This site sets a mixed chemical problem. One helix of the target, a PF13711 domain protein from Selenomonas, presents an acid (E77), a greasy residue (V80) and two aromatic rings (Y81, Y84). Beside it lie a proline-rich loop (P46, P47), a loop carrying two acids (D24, E25) and the chain's last residue, L90. A binder has to cover oily and aromatic surface while still giving the charged and polar groups suitable partners.

The binder is a nanobody, numbered here straight along its chain rather than by an antibody scheme. Every structure and every binding effect below is computed, and however plausible it looks, none has been measured.

Target sequence: MVKSLPTWGELFGYRLFFWSNENDEPVHIHVCKGVPTPNATKIWIPPTGNPIVAHNHSGIPTKDLNRLLKGIAANKESIVYSWYQHFGRL

Starting nanobody: QVQLQESGGGLVQPGGSLRLSCAASGRTSGIILMSWFRQAPGKEREFVAVALVLSGRTFYADSVQGRFTVSRDDAKNTVYLQMNSLKPEDTAVYYCAILKAGGPFLYDDYWGQGTQVTVSS

Predicted starting complex, target first:
Amino acid sequence: MVKSLPTWGELFGYRLFFWSNENDEPVHIHVCKGVPTPNATKIWIPPTGNPIVAHNHSGIPTKDLNRLLKGIAANKESIVYSWYQHFGRL
Amino acid sequence: QVQLQESGGGLVQPGGSLRLSCAASGRTSGIILMSWFRQAPGKEREFVAVALVLSGRTFYADSVQGRFTVSRDDAKNTVYLQMNSLKPEDTAVYYCAILKAGGPFLYDDYWGQGTQVTVSS
Repeated sequence: MVKSLPTWGELFGYRLFFWSNENDEPVHIHVCKGVPTPNATKIWIPPTGNPIVAHNHSGIPTKDLNRLLKGIAANKESIVYSWYQHFGRL
Repeated sequence: QVQLQESGGGLVQPGGSLRLSCAASGRTSGIILMSWFRQAPGKEREFVAVALVLSGRTFYADSVQGRFTVSRDDAKNTVYLQMNSLKPEDTAVYYCAILKAGGPFLYDDYWGQGTQVTVSS
């Protein structure tokens, strides 16, 4: 059986994905262009309010990051559903 | 704290139908999604269906796609699972679950006690 990196989808040419995270970290999603790297931008997805940039170590340009934050907010339910499907709790 | 109560399980012949209900009570604000899972004897619990609360989108396990339908009451506190064309492999305890806001950055999940569905000729 081939394991693949859990991927939610794409927005504006960026891949939105989860690392194989087995900790009890708050819900978040990573964003990259091309091949995922350990410094992929990390965005917290709180149950209320807007998504929060945890870090942008991969250097996504501000204009793109702002579009991504709006797209993530609009897709919050689906992203949270995918998080819990990946970790097997819901 | 949320309490979930499933109902509607029972014994049915192959090809039959059942409708499961799950009523949520208690602190029900902030529910994000409502799901159905099932667990057959000797097997791991598996996902069946989900309804996303705000968008109304639904998703299904491949094994039930086209046969099962999840829906919600307009009152937002009850989720249903309509199960048609039932097969013996659908025999399981069916659980309702919800995910809701649990804190500034946290989500909490809640589970019902389960209801037995038995499909037998």

In the starting model, the binder's CDR2 hydrogen-bonds to E77, through the backbone of V53, L54 and S55 and also the side chain of S55. Its L33, V50 and F59 lie against Y81. From CDR3, Y107 reaches the proline loop and the helix, while L99 covers Y84 and L90. Each round changes the template, meaning the best design so far. Try to answer each question before reading on.

## Round 1: P104K

Does P104K, in the binder's CDR3, improve affinity for the target?

Prediction: No, affinity is steady, and the template stays. P104 only grazes the target's P46 and P47, and K104 does the same. The likely reason is that a side chain at the rim, with little contact to lose, can change character cheaply.

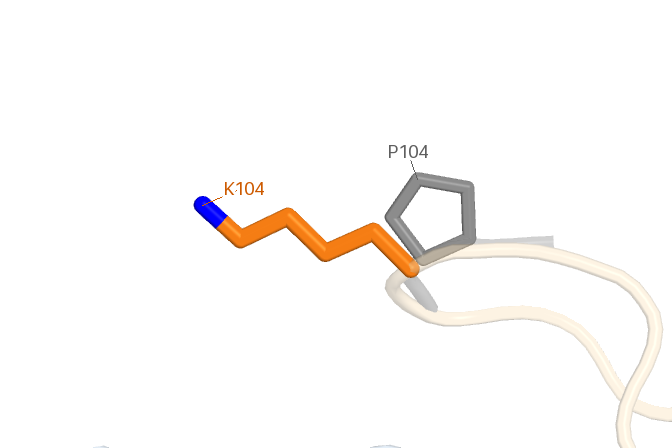
Close-up of P104K, with the old side chain in gray and the new one in orange; target residues would be blue, but none is close enough to be drawn. Dashes in these pictures mark polar contacts in a single prediction; the text follows the consensus of the predictions, so the two can differ.

## Round 2: I98D

Would I98D, also in CDR3, leave the binder holding the target any differently from the template?

Prediction: Yes, far more weakly, so the template stays. I98 makes only slight contact with the target's L90, yet with D98 the model no longer places the residue reliably. A negative charge probably suits these oily surroundings badly.

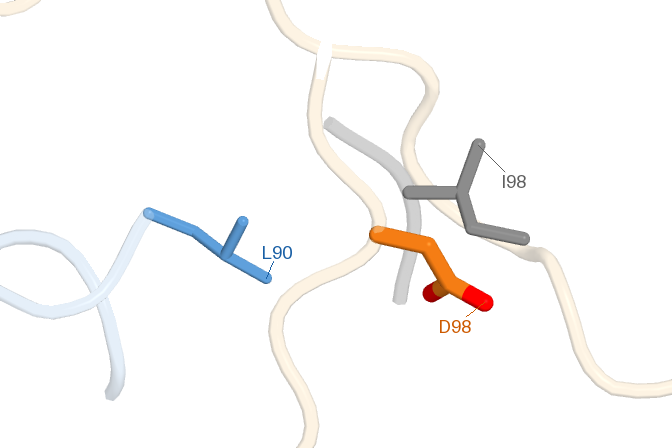
Close-up of I98D, laid onto the earlier design's pose, near target residue L90.

## Round 3: R57N

Would you expect R57N, in CDR2, to destabilise the complex?

Prediction: No, stability likely stays the same, and the template is unchanged. R57 lightly touches the target's S78, and the shorter N57 makes no lasting contact. The arginine was probably contributing little here.

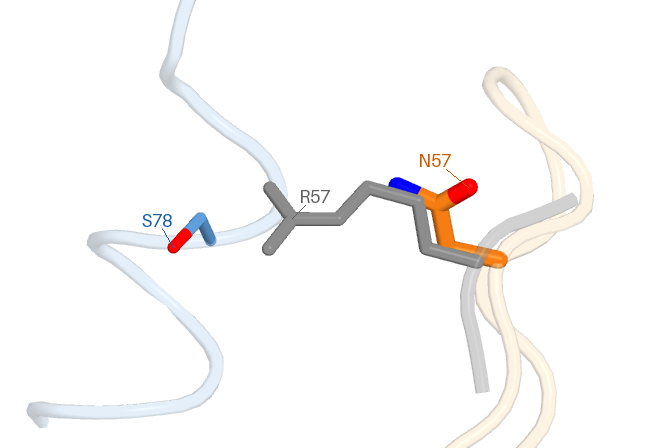
Close-up of R57N beside target residue S78.

## Round 4: R57Q

Should we expect R57Q to leave binding intact, or change it?

Prediction: Leave it intact; the template stays. Q57 also loses the light touch on S78, and elsewhere the binder's F105 gives up its packing on the target's P26. As with R57N, the loss of the arginine seems to be tolerated.

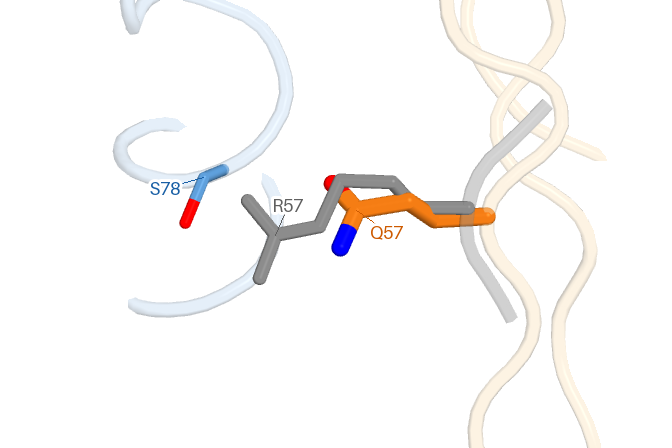
Close-up of R57Q beside target residue S78.

## Round 5: L106R + D108K

What do L106R + D108K, two CDR3 mutations made together, do to target engagement?

Prediction: Probably stronger engagement, and the pair enters the template. L106 merely brushes the target's P47. R106 instead forms a salt bridge with D24, hydrogen-bonds to that residue's backbone and packs on P26. Neither D108 nor K108 has a steady target contact. Opposite charges attract, so R106 is the likelier source of the gain, but the two mutations are not tested apart.

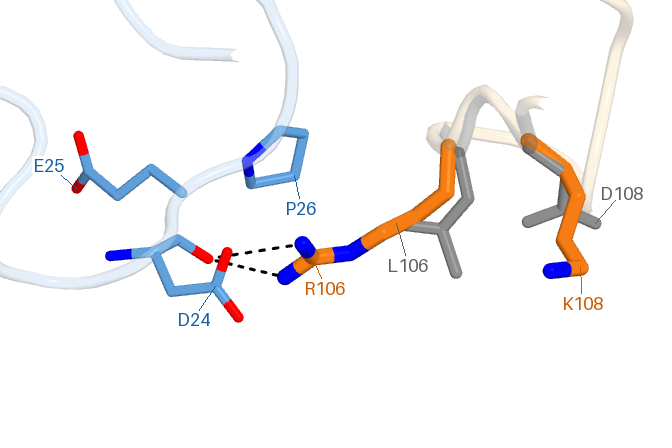
Close-up of L106R + D108K, with target residues D24, E25 and P26.

## Round 6: S55G + Y107E

Does S55G + Y107E, one mutation in CDR2 and one in CDR3, improve affinity?

Prediction: No, affinity drops severely, and the template stays. S55 hydrogen-bonds to the target's E77 through both backbone and side chain. Y107 packs on V27, P46, P47, V80 and Y84, and its side chain hydrogen-bonds to the backbone of I45 and P46. Neither replacement is placed with confidence. Glycine has no side chain to offer E77, and glutamate lacks an aromatic ring, but this pairing cannot divide the blame.

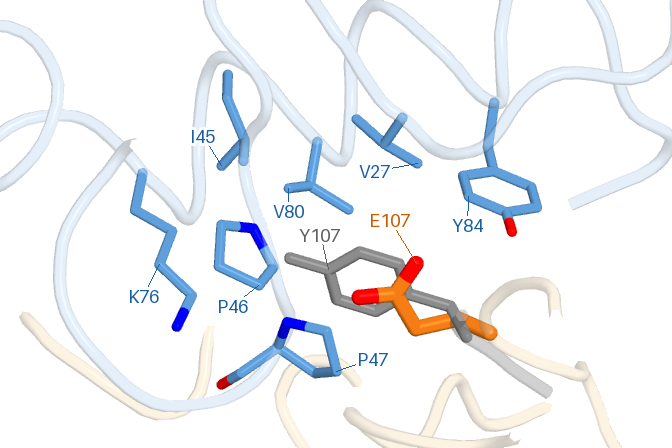
Close-up of the Y107E part of the pair, laid onto the earlier design's pose, with target residues including P46, P47, V80 and Y84.

## Round 7: L54I

Would L54I, in CDR2, leave the binder holding the target any differently from the template?

Prediction: No, essentially no differently, so the template stays. Both L54 and I54 hydrogen-bond to the target's E77 through the backbone and pack against it. The two side chains are equal in size and equally nonpolar, which probably explains the tie.

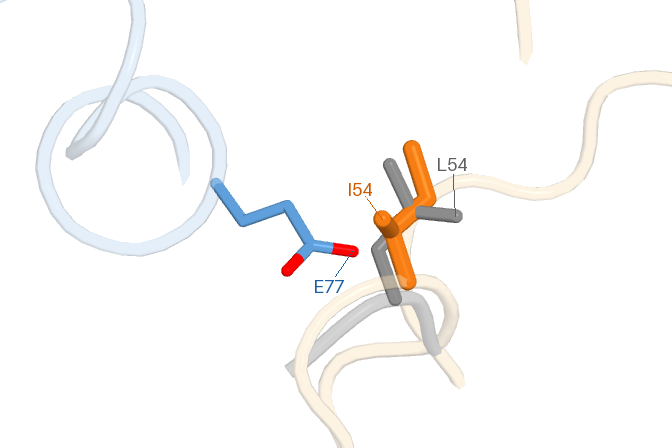
Close-up of L54I against target residue E77.

## Round 8: A97P + R106P

Would you expect A97P + R106P, both in CDR3, to destabilise the complex?

Prediction: Yes, the complex is likely destabilised, and badly; the template stays. P106 gives up the salt bridge to the target's D24 and the packing on P26, keeping a faint touch on P47. P97 trades a slight contact with L90 for one with Y84, while the binder's L33 and W111 both lose L90. Losing the arginine's charge probably hurts, but A97P may share the responsibility.

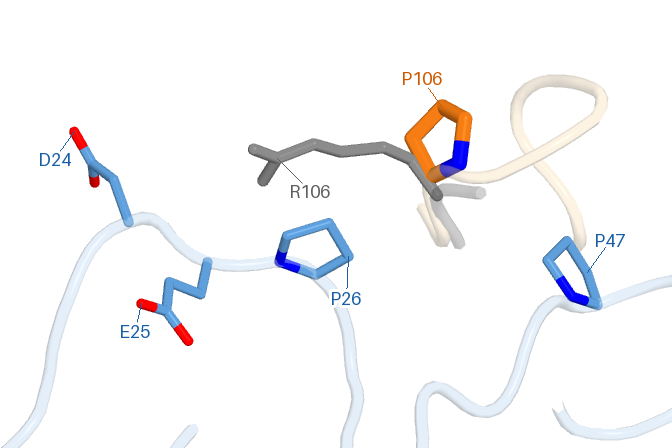
Close-up of the R106P part of the pair, with target residues D24, E25, P26 and P47.

## Round 9: I32L

Should we expect I32L, in CDR1, to leave binding intact, or change it?

Prediction: Change it, for the better, and L32 joins the template. I32 barely meets the target's E77, whereas L32 packs on both E77 and V80. The side chain is no larger, only differently branched, and that shape probably lets it cover more of the helix.

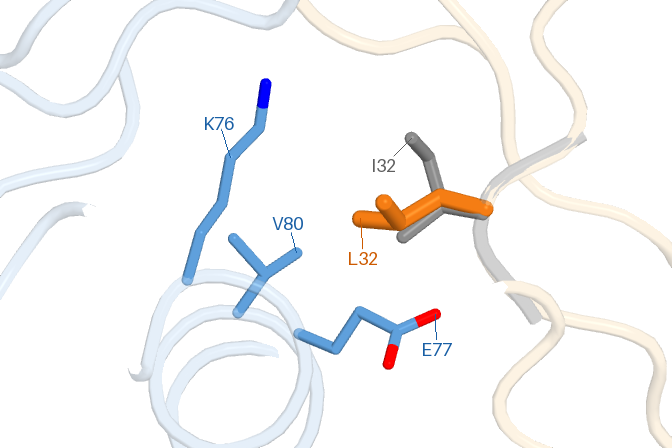
Close-up of I32L, with target residues K76, E77 and V80.

## Round 10: L33S

What does L33S, the next position in CDR1, do to target engagement?

Prediction: Probably much weaker engagement, so the template stays. L33 packs on the target's Y81 and L90; S33 keeps only Y81. Nearby, L32 loses E77 and V80, and L52 loses Y81. New packing by the binder's S35 and F105 does not make up for this. A small polar side chain is probably a poor substitute for leucine on this oily surface.

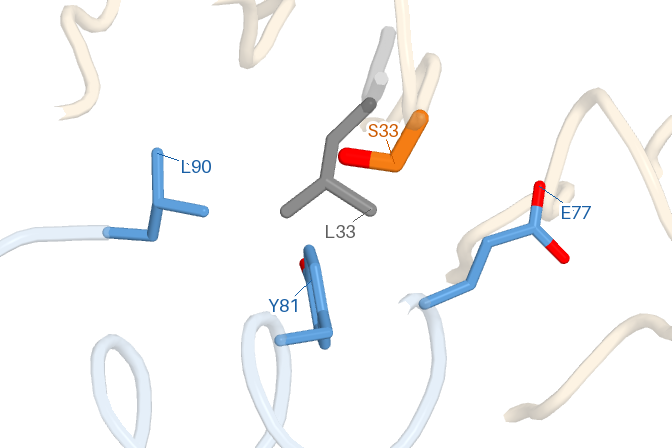
Close-up of L33S, with target residues E77, Y81 and L90.

## Round 11: V50L

Does V50L, in CDR2, improve affinity?

Prediction: No, affinity drops steeply, and the template stays. Both V50 and L50 pack on the target's Y81, but with leucine present the binder's F47 and L52 lose that same ring. The extra bulk may be crowding its neighbours.

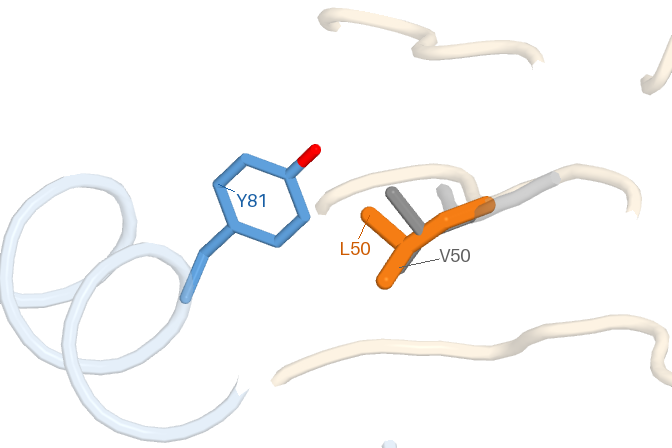
Close-up of V50L against target residue Y81.

## Round 12: Y107E

Would Y107E, now on its own, leave the binder holding the target any differently from the template?

Prediction: Yes, far more weakly; the template stays. E107 is again not placed with confidence, so the tyrosine's packing and hydrogen bonds cannot be counted on. This mutation alone is enough for a severe predicted loss, though the effect of S55G remains unknown. A charged, non-aromatic side chain probably cannot replace tyrosine among the prolines.

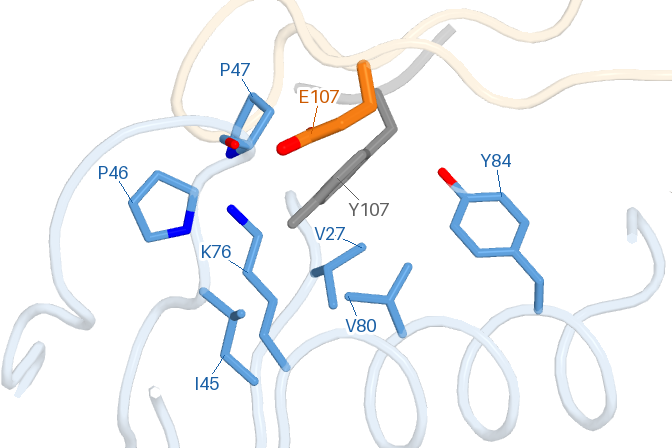
Close-up of Y107E, laid onto the earlier design's pose, with target residues including I45, P46, P47 and V80.

## Round 13: L99I

Would you expect L99I, in CDR3, to destabilise the complex?

Prediction: No, the complex is likely stabilised, and I99 enters the template. Both L99 and I99 pack on the target's Y84 and L90. Around them, L33 gains V80, F37 swaps L90 for Y84, Y107 swaps Y84 for L90, and L52 loses Y81. With gains and losses mixed, the contacts do not clearly explain the improvement.

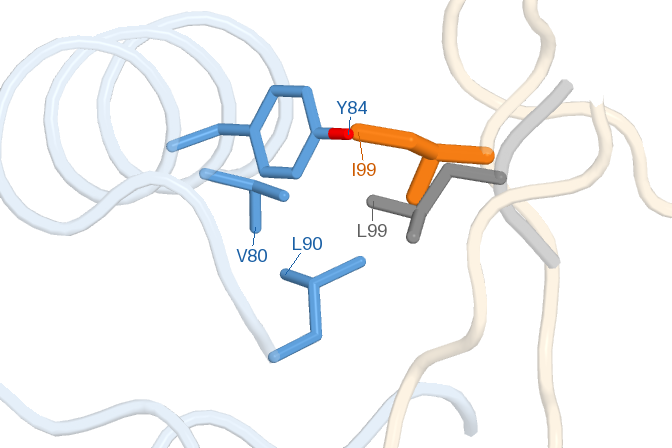
Close-up of L99I, with target residues V80, Y84 and L90.

## Round 14: D109F

Should we expect D109F, in CDR3, to leave binding intact, or change it?

Prediction: Change it, much for the worse; the template stays. D109 hydrogen-bonds to the target's Y84 and packs on it. F109 packs on Y84, R89 and L90, but cannot make that hydrogen bond with its side chain. The lost polar partner probably matters more than the added packing.

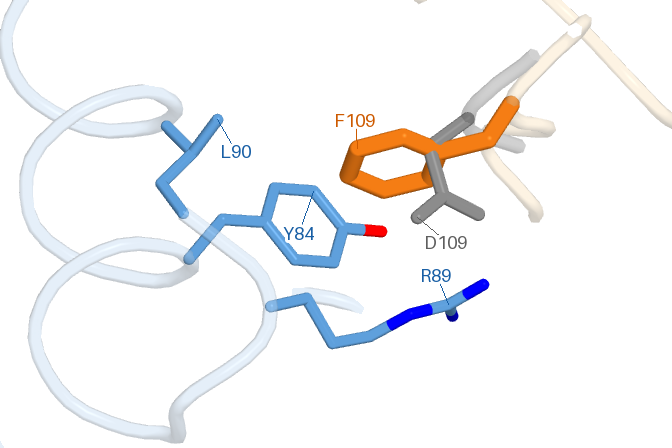
Close-up of D109F, with target residues Y84, R89 and L90.

## Round 15: G103S

What does G103S, in CDR3, do to target engagement?

Prediction: Probably no change in engagement, and the template stays. G103 and S103 alike just skim the target's P47. A small addition at such a lightly used position probably has little to disturb.

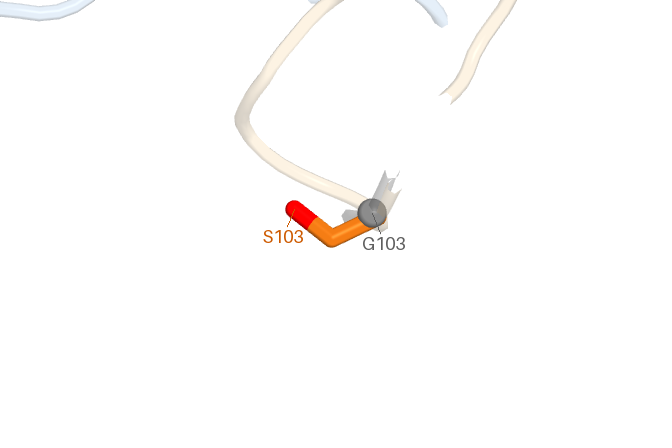
Close-up of G103S, with no target residue close enough to be drawn.

## Round 16: Y107V + D109V

Does Y107V + D109V, both in CDR3, improve affinity?

Prediction: No, affinity drops drastically, and the template stays. Neither valine is placed with confidence. The tyrosine's contacts with the proline loop and the aspartate's hydrogen bond to the target's Y84 are both in doubt. Valine is smaller than tyrosine and, unlike either original, has no polar group in its side chain. The two effects remain unseparated.

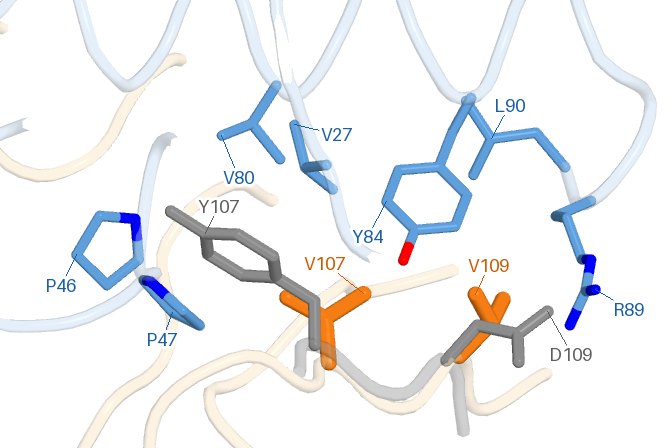
Close-up of Y107V + D109V, with target residues including P46, P47, V80 and Y84.

## Round 17: L33H + I99Y

Would L33H + I99Y, in CDR1 and CDR3, leave the binder holding the target any differently from the template?

Prediction: Yes, far more weakly, so the template stays. H33 gives up the target's E77 and V80, keeps Y81 and adds Y84. Y99 gives up L90, keeps Y84 and adds V80. The binder's F47 also loses Y81 and Q85. Larger, more polar rings probably fit poorly here, but which one does the harm is unresolved.

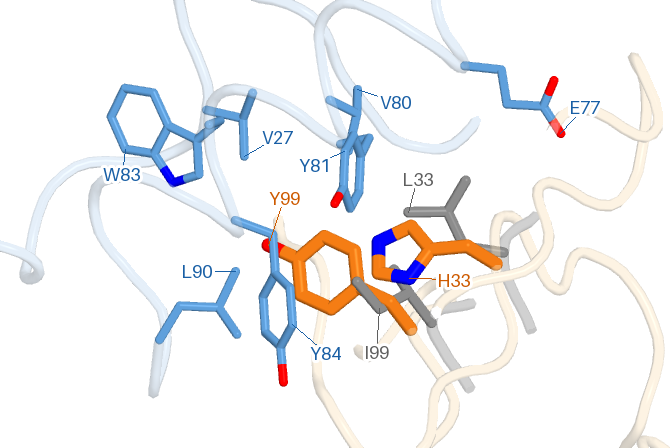
Close-up of L33H + I99Y, with target residues including V80, Y81, Y84 and L90.

## Round 18: V50I + P104N

Would you expect V50I + P104N, in CDR2 and CDR3, to destabilise the complex?

Prediction: Yes, the complex is likely destabilised, clearly if not drastically; the template stays. I50 still packs on the target's Y81, but the binder's F47 loses Y81 and Q85, and F37 loses Y84. N104 drops a light touch on the proline loop. Added bulk at position 50 is the likelier cause, since P104K was neutral, but the pair does not prove it.

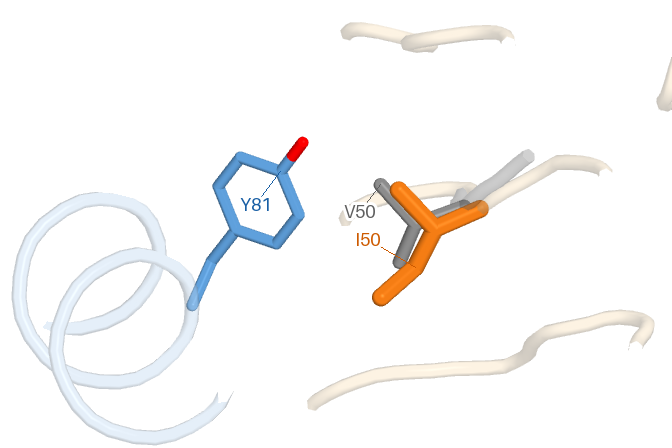
Close-up of the V50I part of the pair against target residue Y81.

## Round 19: L33I + Y107S

Should we expect L33I + Y107S, in CDR1 and CDR3, to leave binding intact, or change it?

Prediction: Change it, much for the worse; the template stays. Neither new residue is placed with confidence, leaving L33's packing on the target's helix and Y107's hold on the proline loop unsupported. Serine is far smaller than tyrosine and has no ring, a probable handicap, though L33I may contribute too.

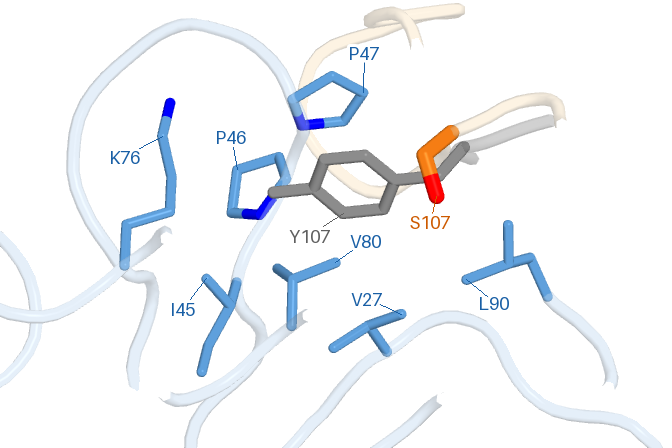
Close-up of the Y107S part of the pair, laid onto the earlier design's pose, with target residues including P46, P47, V80 and L90.

## The design that comes out best

The best design overall is the template as it now stands: the starting nanobody with L106R + D108K, I32L and L99I. It is predicted to bind far better than the start.

Final nanobody: QVQLQESGGGLVQPGGSLRLSCAASGRTSGILLMSWFRQAPGKEREFVAVALVLSGRTFYADSVQGRFTVSRDDAKNTVYLQMNSLKPEDTAVYYCAIIKAGGPFRYKDYWGQGTQVTVSS

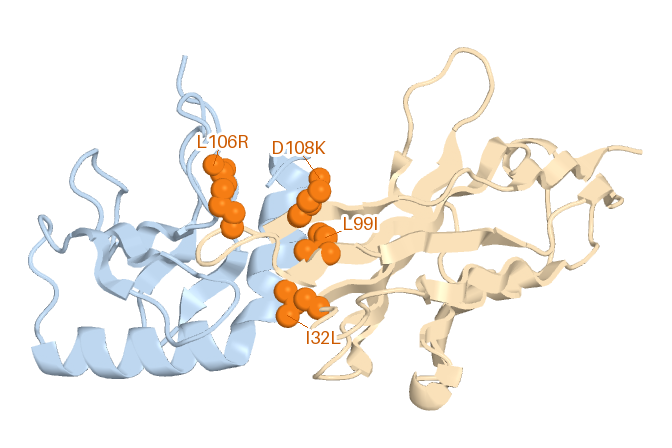
The whole final complex, with the target in pale blue, the binder in pale orange and the side chains that differ from the start as orange spheres.

## What this target wants from a binder

The predictions favor an oily, closely fitted group against the target's helix. Leucine does well at 32 and 33, and serine at 33 is strongly disfavored. Position 50 favors valine: leucine there is costly, and isoleucine is suspect, though tested only alongside P104N. Position 99 favors isoleucine over leucine, while tyrosine there fared badly only in company with L33H.

Position 107 favors tyrosine, which combines a ring for the proline loop and helix with a polar group for the loop's backbone. Glutamate fails there alone; valine and serine fail in pairs. Position 109 favors aspartate, which can hydrogen-bond to Y84. At 106, arginine suits the acidic D24, though its benefit was never separated from that of D108K.

The backbone hydrogen bonds from CDR2 to E77 recur in the best model, and L54I leaves both them and the predicted binding intact. Positions 57, 103 and 104 look forgiving, so they are places to adjust other properties rather than to seek large gains. Above all, avoid putting an acid at 98 or 107, or extra bulk at 50. New packing is no guarantee either: D109F gains neighbours and is still predicted to bind far worse.